Scientist: The target is a putative translation initiation inhibitor of the yjgF family, from Cryptosporangium arvum.

Target sequence: MNIQRTAINPSTWSAELGFHQGELVSGHTRTLYVSGQTATSADGKPQHDDDMAAQLALSLDNLAAVLDRAGMTFANLVRLNVYTTDVDLLFAHYGMIPARLGTATTTTMLGVTRLAIPSLLVELEGTAVS

Starting minibinder: SDEEIEEIAIEILEEHGFDEDDYYDLVVAKNKVWIGFKRPIGSKKAEIKESFKERGLKVVIFEYQR

A model of the two together, with the target as the first chain:
Amino acid sequence: MNIQRTAINPSTWSAELGFHQGELVSGHTRTLYVSGQTATSADGKPQHDDDMAAQLALSLDNLAAVLDRAGMTFANLVRLNVYTTDVDLLFAHYGMIPARLGTATTTTMLGVTRLAIPSLLVELEGTAVS
Amino acid sequence: SDEEIEEIAIEILEEHGFDEDDYYDLVVAKNKVWIGFKRPIGSKKAEIKESFKERGLKVVIFEYQR
């Protein structure tokens, strides 16, 4: 199998922030849709109240766990959606995302009024291919 | 190495009067240094960017806005 991933960047500004404006994917045979991951423990309880860094770290861990169960890693991630109740605070911790992903994705970040569980500050939704 | 780049980044911040209490995050990733300051830093943002450029390094600076 021969997966091809081609970054599509009509402009250069997104590369400075570590993401692609678009990405064309072909030759893959599996697509994994990952539901929003948050700072929740294995029994579904919210963790790290008022702590954006710890919540982002656990959300990334939970995303990694779903990828791992599918036989994938962050290298397979082609799409990341980031939802947060505090965009400025999330951006102050933004470097954690490229550090953990290790490669660029197509990314959207949106501020929202609240997440489904009120104490949660960040939610990560992804799509991966192999 | 990323460790050497991180050490240089910390040195640059110290030269401008900042230490680890001033930022939430300092990360080397994707051939860049990512810094999240706990508050706006005014004209120091441009000065820090120039210091990184003088060392041949790229930086992305975010500031928590109050």

Colleague: However believable they seem, the structures and binding effects here are all computed, not measured.

Scientist: What happens with G36E and F62M together, on the binder's second and third strands?

Colleague: That variant ranks far worse than the starting design, our baseline, and has no reliable pose. In the baseline, Gly36 grazes the target's Ala92, while Phe62 rests on its Phe91 and Tyr94. Glutamate may crowd the interface, or methionine may replace the ring poorly; the pair doesn't separate those possibilities.

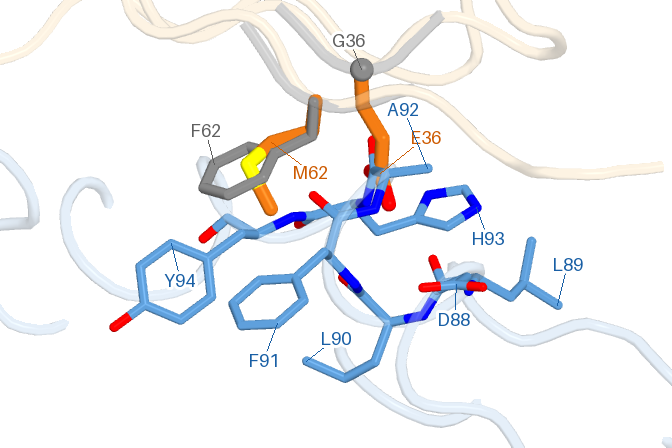
G36E and F62M overlaid on the earlier pose near target Phe91, Ala92 and Tyr94, with old side chains gray, new ones orange and target residues blue. In every panel, a dashed line is a polar contact in that particular model; some don't hold up in repeat predictions, and the text doesn't count them.

Scientist: What about Y24F, on the first strand?

Colleague: It scores level with the baseline and isn't kept. Either ring lies against the target's Leu89, Ala92 and His93, so the tyrosine hydroxyl appears dispensable.

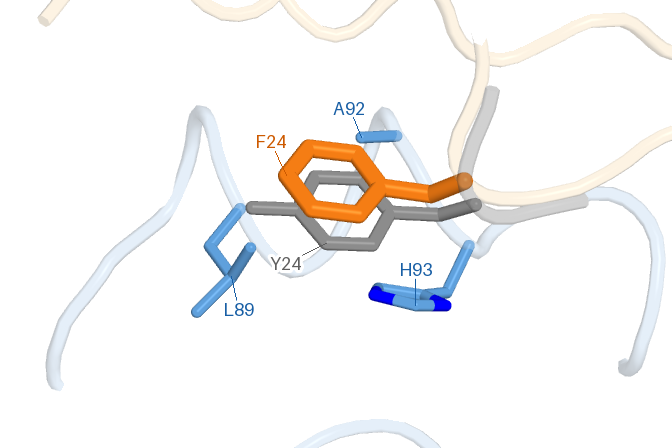
Y24F beside target Leu89, Ala92 and His93.

Scientist: And D25A, next door?

Colleague: The ranking hardly moves, so Asp25 stays. The aspartate only skims the target's Ala92, His93, Gly95 and Met96. Alanine settles against His93, and the binder's Phe62 picks up target Leu17, but these additions bring no evident benefit.

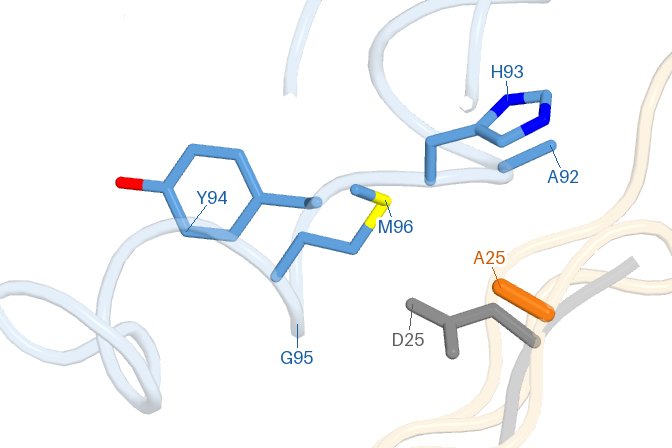
D25A with the target stretch from Ala92 to Met96.

Scientist: How does V27Y fare, further along that strand?

Colleague: It ranks better and becomes the baseline. Valine contacts only Gly95 on the target helix, whereas tyrosine reaches His93 and Met96 too. Glycine has no side chain, which plausibly leaves room for a broad ring to lie across the helix and bury more surface.

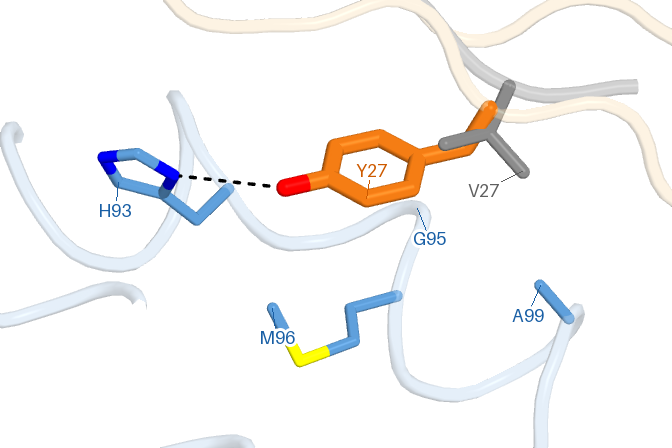
V27Y near target His93, Gly95, Met96 and Ala99.

Scientist: What do Y64L and Q65N do in the binder's tail?

Colleague: Together they are computed to be favorable, and both carry forward. Leu64 keeps the tyrosine's contacts with target Asp88 and Leu89 but gives up its hydrogen bond to Asp86. Gln65 just brushes Asp88, and Asn65 has no persistent partner. Leucine may fit this spot more comfortably, though neither substitution can take the credit alone.

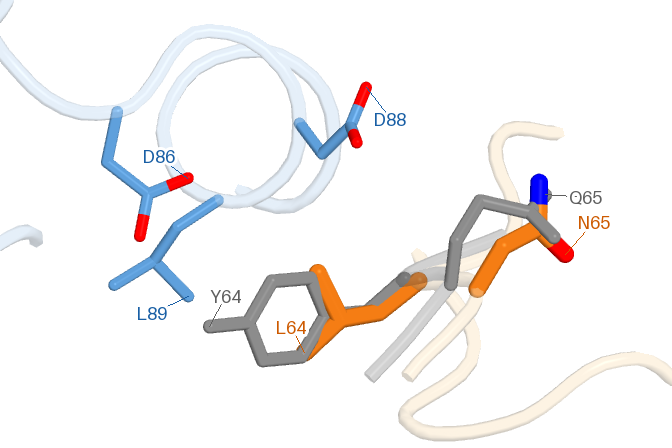
Y64L and Q65N beside target Asp86, Asp88 and Leu89.

Scientist: Back on the first strand, what about A29G?

Colleague: This scores below the baseline. Alanine's methyl group sits against the target's Pro98, and glycine loses that contact, although the binder's Tyr27 adds one with His93. The methyl probably fills a small gap, and glycine may also loosen the strand.

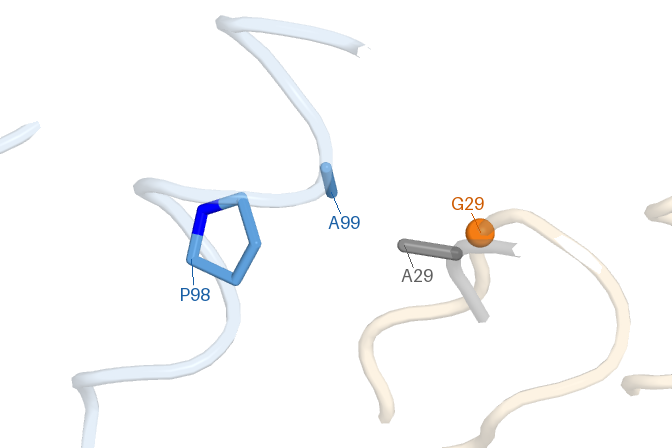
A29G next to target Pro98 and Ala99.

Scientist: Suppose the second strand takes K32N and W34Y.

Colleague: The variant ranks much worse, with no dependable placement on the target. In the baseline, Lys32 hydrogen-bonds to the backbone of target Ala15 and Glu16, and Trp34 spans Leu17, Tyr94, Gly95 and Pro98. Asparagine has less reach and tyrosine a smaller ring, so either could be responsible.

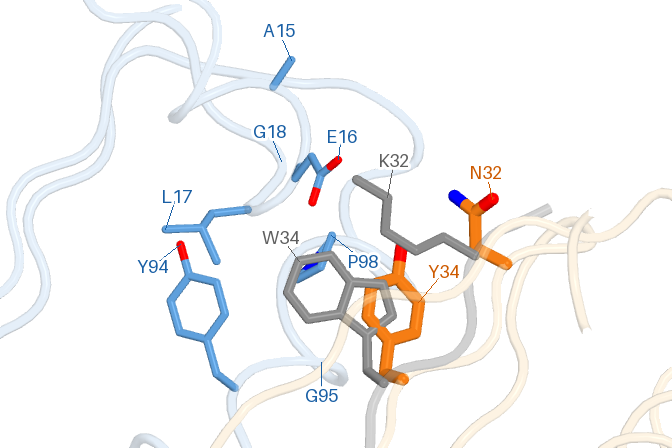
K32N and W34Y near target Ala15, Glu16, Leu17, Tyr94 and Pro98.

Scientist: What does F62N do by itself?

Colleague: It is computed to be strongly unfavorable. Asn62 still touches the target's Phe91 and even hydrogen-bonds to its backbone, but the contact with Tyr94 disappears. The binder's Lys32 also loses its bond to target Ala15. A small polar amide seems a poor exchange for a ring lying against two aromatic residues.

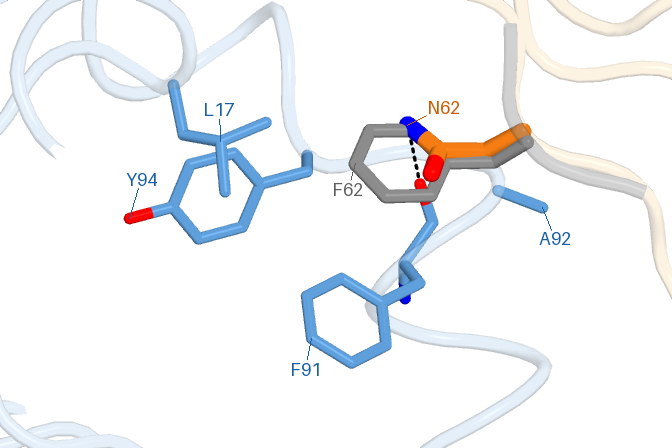
F62N with target Leu17, Phe91, Ala92 and Tyr94.

Scientist: And Y24E combined with G36N?

Colleague: That falls far below the baseline, and its pose is uncertain. It replaces the ring covering target Leu89, Ala92 and His93 with a charged group, and adds a side chain where the binder's Gly36 approaches Ala92. Lost nonpolar packing and crowding are both reasonable suspects.

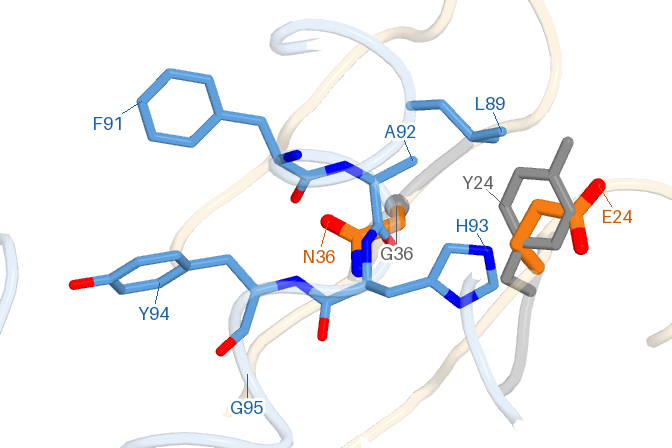
Y24E and G36N overlaid on the earlier pose near target Leu89, Ala92 and His93.

Scientist: How about two phenylalanines, Y27F and L64F?

Colleague: The pair ranks far worse, and the contacts don't explain why. In this comparison, either ring at binder position 27 covers target Gly95, Met96 and Ala99, and Phe64 meets Asp88 and Leu89 just as leucine does. The binder's Asp25 even gains packing and a hydrogen bond with target His93. The missing hydroxyl or the bulkier tail residue could matter, but we can't tell which.

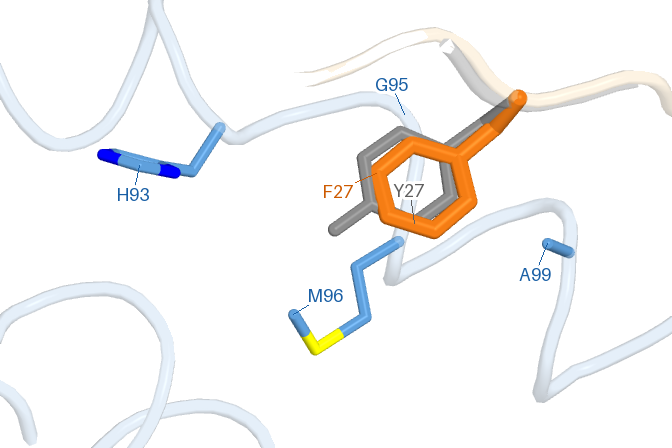
Y27F beside target His93, Gly95, Met96 and Ala99.

Scientist: What comes of G36I with R66K?

Colleague: It scores well below the baseline, and no convincing complex emerges. The binder's Arg66 forms a salt bridge with target Asp86 in the baseline. Lysine keeps the charge with a shorter reach, while isoleucine puts a branched side chain near target Ala92. Every variant replacing Gly36 has lost its pose, which suggests tight space there, but each carries a second substitution.

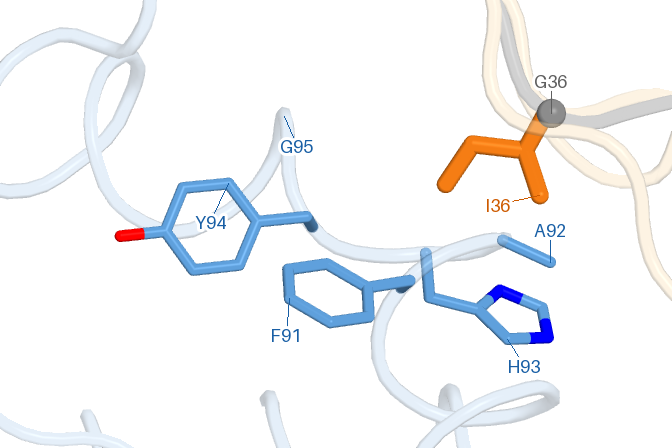
G36I overlaid on the earlier pose along target Phe91 to Gly95.

Scientist: And R66Y alone?

Colleague: It is computed to be unfavorable. Tyrosine hydrogen-bonds to the target's Asp86 and leans on both Asp86 and Asp88, but the salt bridge is gone. Beside two acidic residues, a positive charge is probably worth more than the added packing.

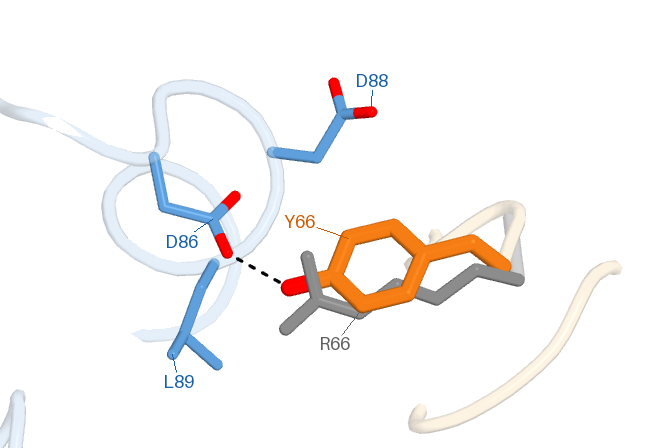
R66Y near target Asp86, Asp88 and Leu89.

Scientist: Where does F62V land?

Colleague: Below the baseline, though less severely than the asparagine variant. Valine holds on to target Phe91 and contacts Ala92, but no longer reaches Tyr94. Taken together, the two single substitutions suggest that nonpolar character helps here, and that the ring's extra reach helps further.

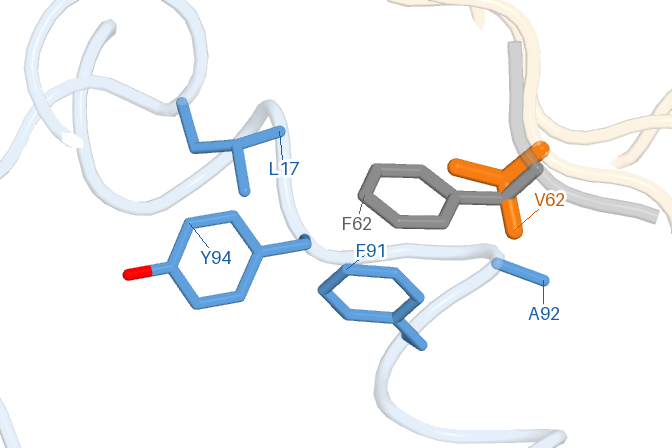
F62V with target Leu17, Phe91, Ala92 and Tyr94.

Scientist: What about Y24H?

Colleague: Histidine ranks worse. It retains the target's Ala92 and His93 but loses Leu89, and a new hydrogen bond from binder Asp25 to His93 doesn't make up the difference. Since phenylalanine is tolerated, this position seems to need a larger, less polar ring that extends to Leu89.

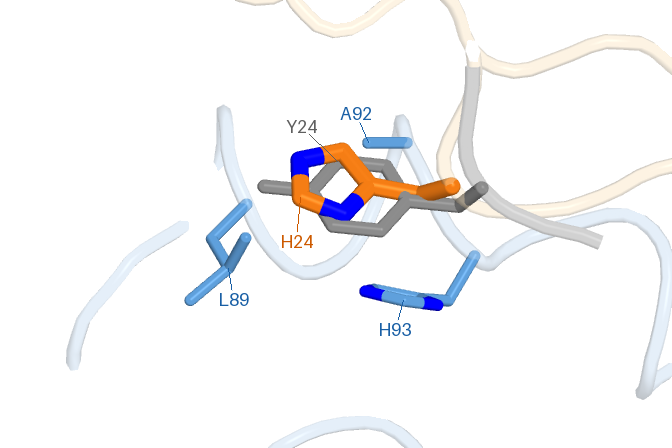
Y24H beside target Leu89, Ala92 and His93.

Scientist: How does K30L do, in the loop between the first two strands?

Colleague: It scores above the baseline and takes its place. Lysine hydrogen-bonds to the backbone of target Gly102 and touches Thr103. Leucine drops that bond and nestles among Gly18, Pro98, Gly102 and Thr103. Elsewhere, the binder's Trp34 gains target Gly18, while Lys32 loses its bond to the Glu16 backbone. Filling this uncharged patch apparently outweighs the hydrogen bonds, which must compete with water anyway.

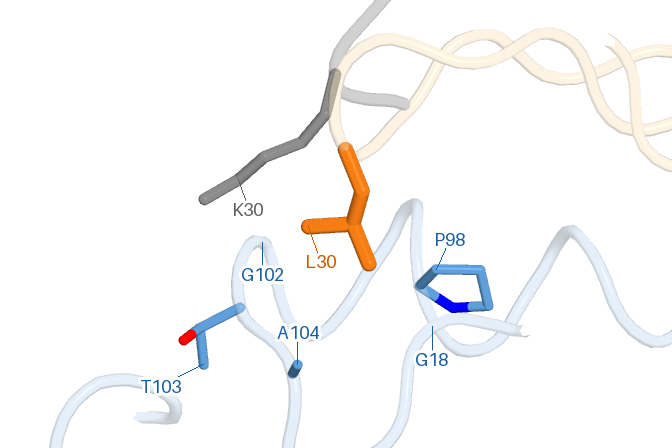
K30L among target Gly18, Pro98, Gly102, Thr103 and Ala104.

Scientist: What is the effect of L64A?

Colleague: It is computed to be unfavorable. Leucine sits firmly on target Asp88 and Leu89, whereas alanine makes only glancing contact with Asp88 and Ala92. The salt bridge from binder Arg66 to target Asp86 vanishes as well, so leucine may both cover the surface and hold the tail in position.

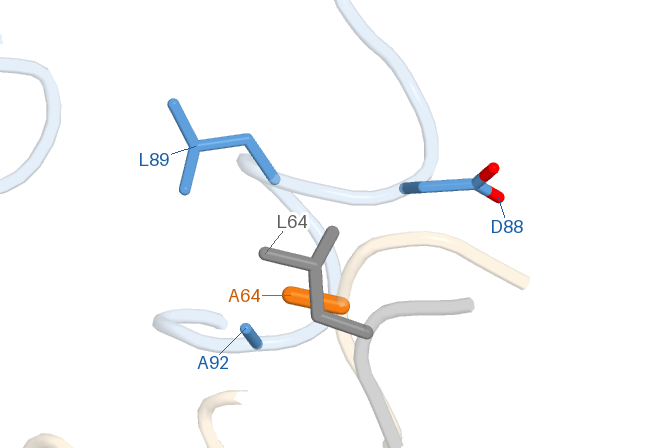
L64A near target Asp88, Leu89 and Ala92.

Scientist: And W34I?

Colleague: That ranks far worse. Isoleucine keeps the target's Gly95 and Pro98 but loses Leu17, Gly18 and Tyr94. Tryptophan's wide double ring bridges two separate stretches of the target chain, and being hydrophobic is evidently not enough to replace it. This fits the poor result of the pair containing W34Y, without showing that tyrosine caused it.

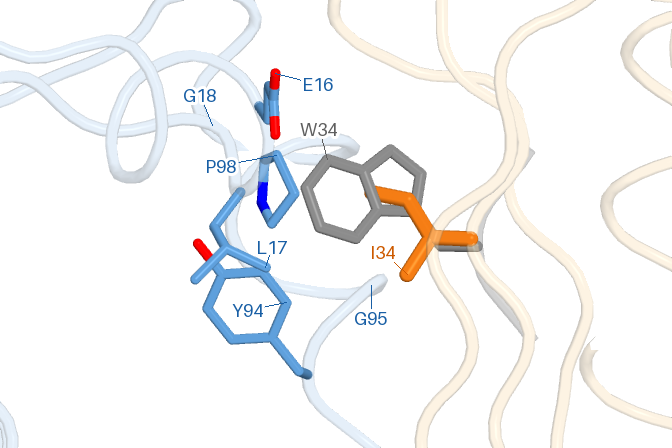
W34I with target Leu17, Gly18, Tyr94, Gly95 and Pro98.

Scientist: What does V60I do, on the third strand?

Colleague: It scores about the same, so Val60 stays. Both side chains only brush the target's Glu16 and Leu17, and the binder's Trp34 loses its contact with target Gly18. The extra carbon seems to find nothing useful to fill.

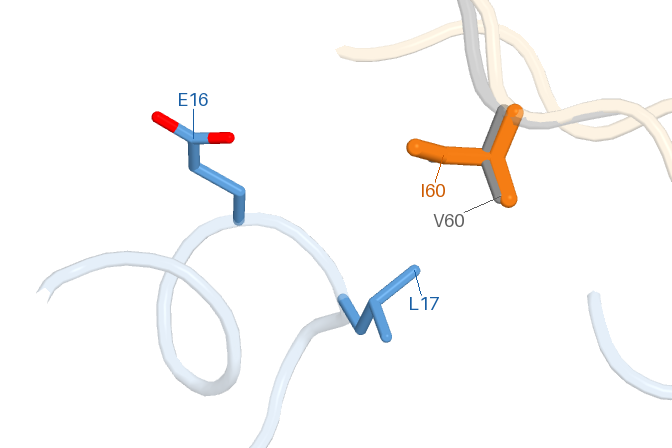
V60I near target Glu16 and Leu17.

Scientist: Which design comes out best overall?

Colleague: The one carrying V27Y, K30L, Y64L and Q65N. It ranks far better than the start, and its interface is predicted with confidence.

Its sequence is: SDEEIEEIAIEILEEHGFDEDDYYDLYVALNKVWIGFKRPIGSKKAEIKESFKERGLKVVIFELNR

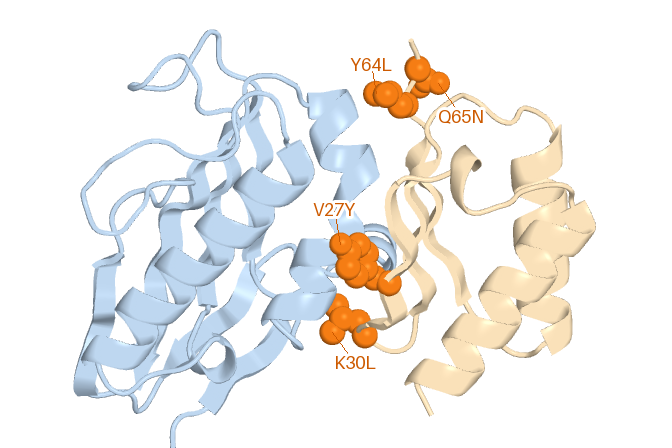
The whole final complex, with the target pale blue, the binder pale orange and side chains that differ from the start as orange spheres.

Scientist: So what does this target want from a binder?

Colleague: The predictions favor broad, mostly nonpolar coverage of the target surface from Asp88 to Ala99, carried by aromatic residues on the binder's strands. They favor tryptophan at binder position 34, joining target Leu17 and Gly18 to Tyr94, Gly95 and Pro98, and phenylalanine at 62, against Phe91 and Tyr94. Position 24 takes tyrosine or phenylalanine to reach Leu89, and position 27 does well with tyrosine over Gly95, Met96 and Ala99.

Around those rings, the binder's preferred residues are alanine at 29 against target Pro98, leucine at 30 beside Gly102 and Thr103, and leucine at 64 on Asp88 and Leu89. Arginine at 66 supplies a positive charge for the target's Asp86. Lys32, against target Glu16, and Gly36 are prudent to keep, although neither is changed in isolation.

Scientist: And what should a design avoid?

Colleague: The predictions disfavor smaller side chains at binder positions 24, 29, 34, 62 and 64, the combination of phenylalanines at 27 and 64, and probably any bulk at 36. They also argue against trading a ring or the salt bridge for a hydrogen bond. In these models, a side chain that fills its patch of the target generally counts for more than an added polar contact.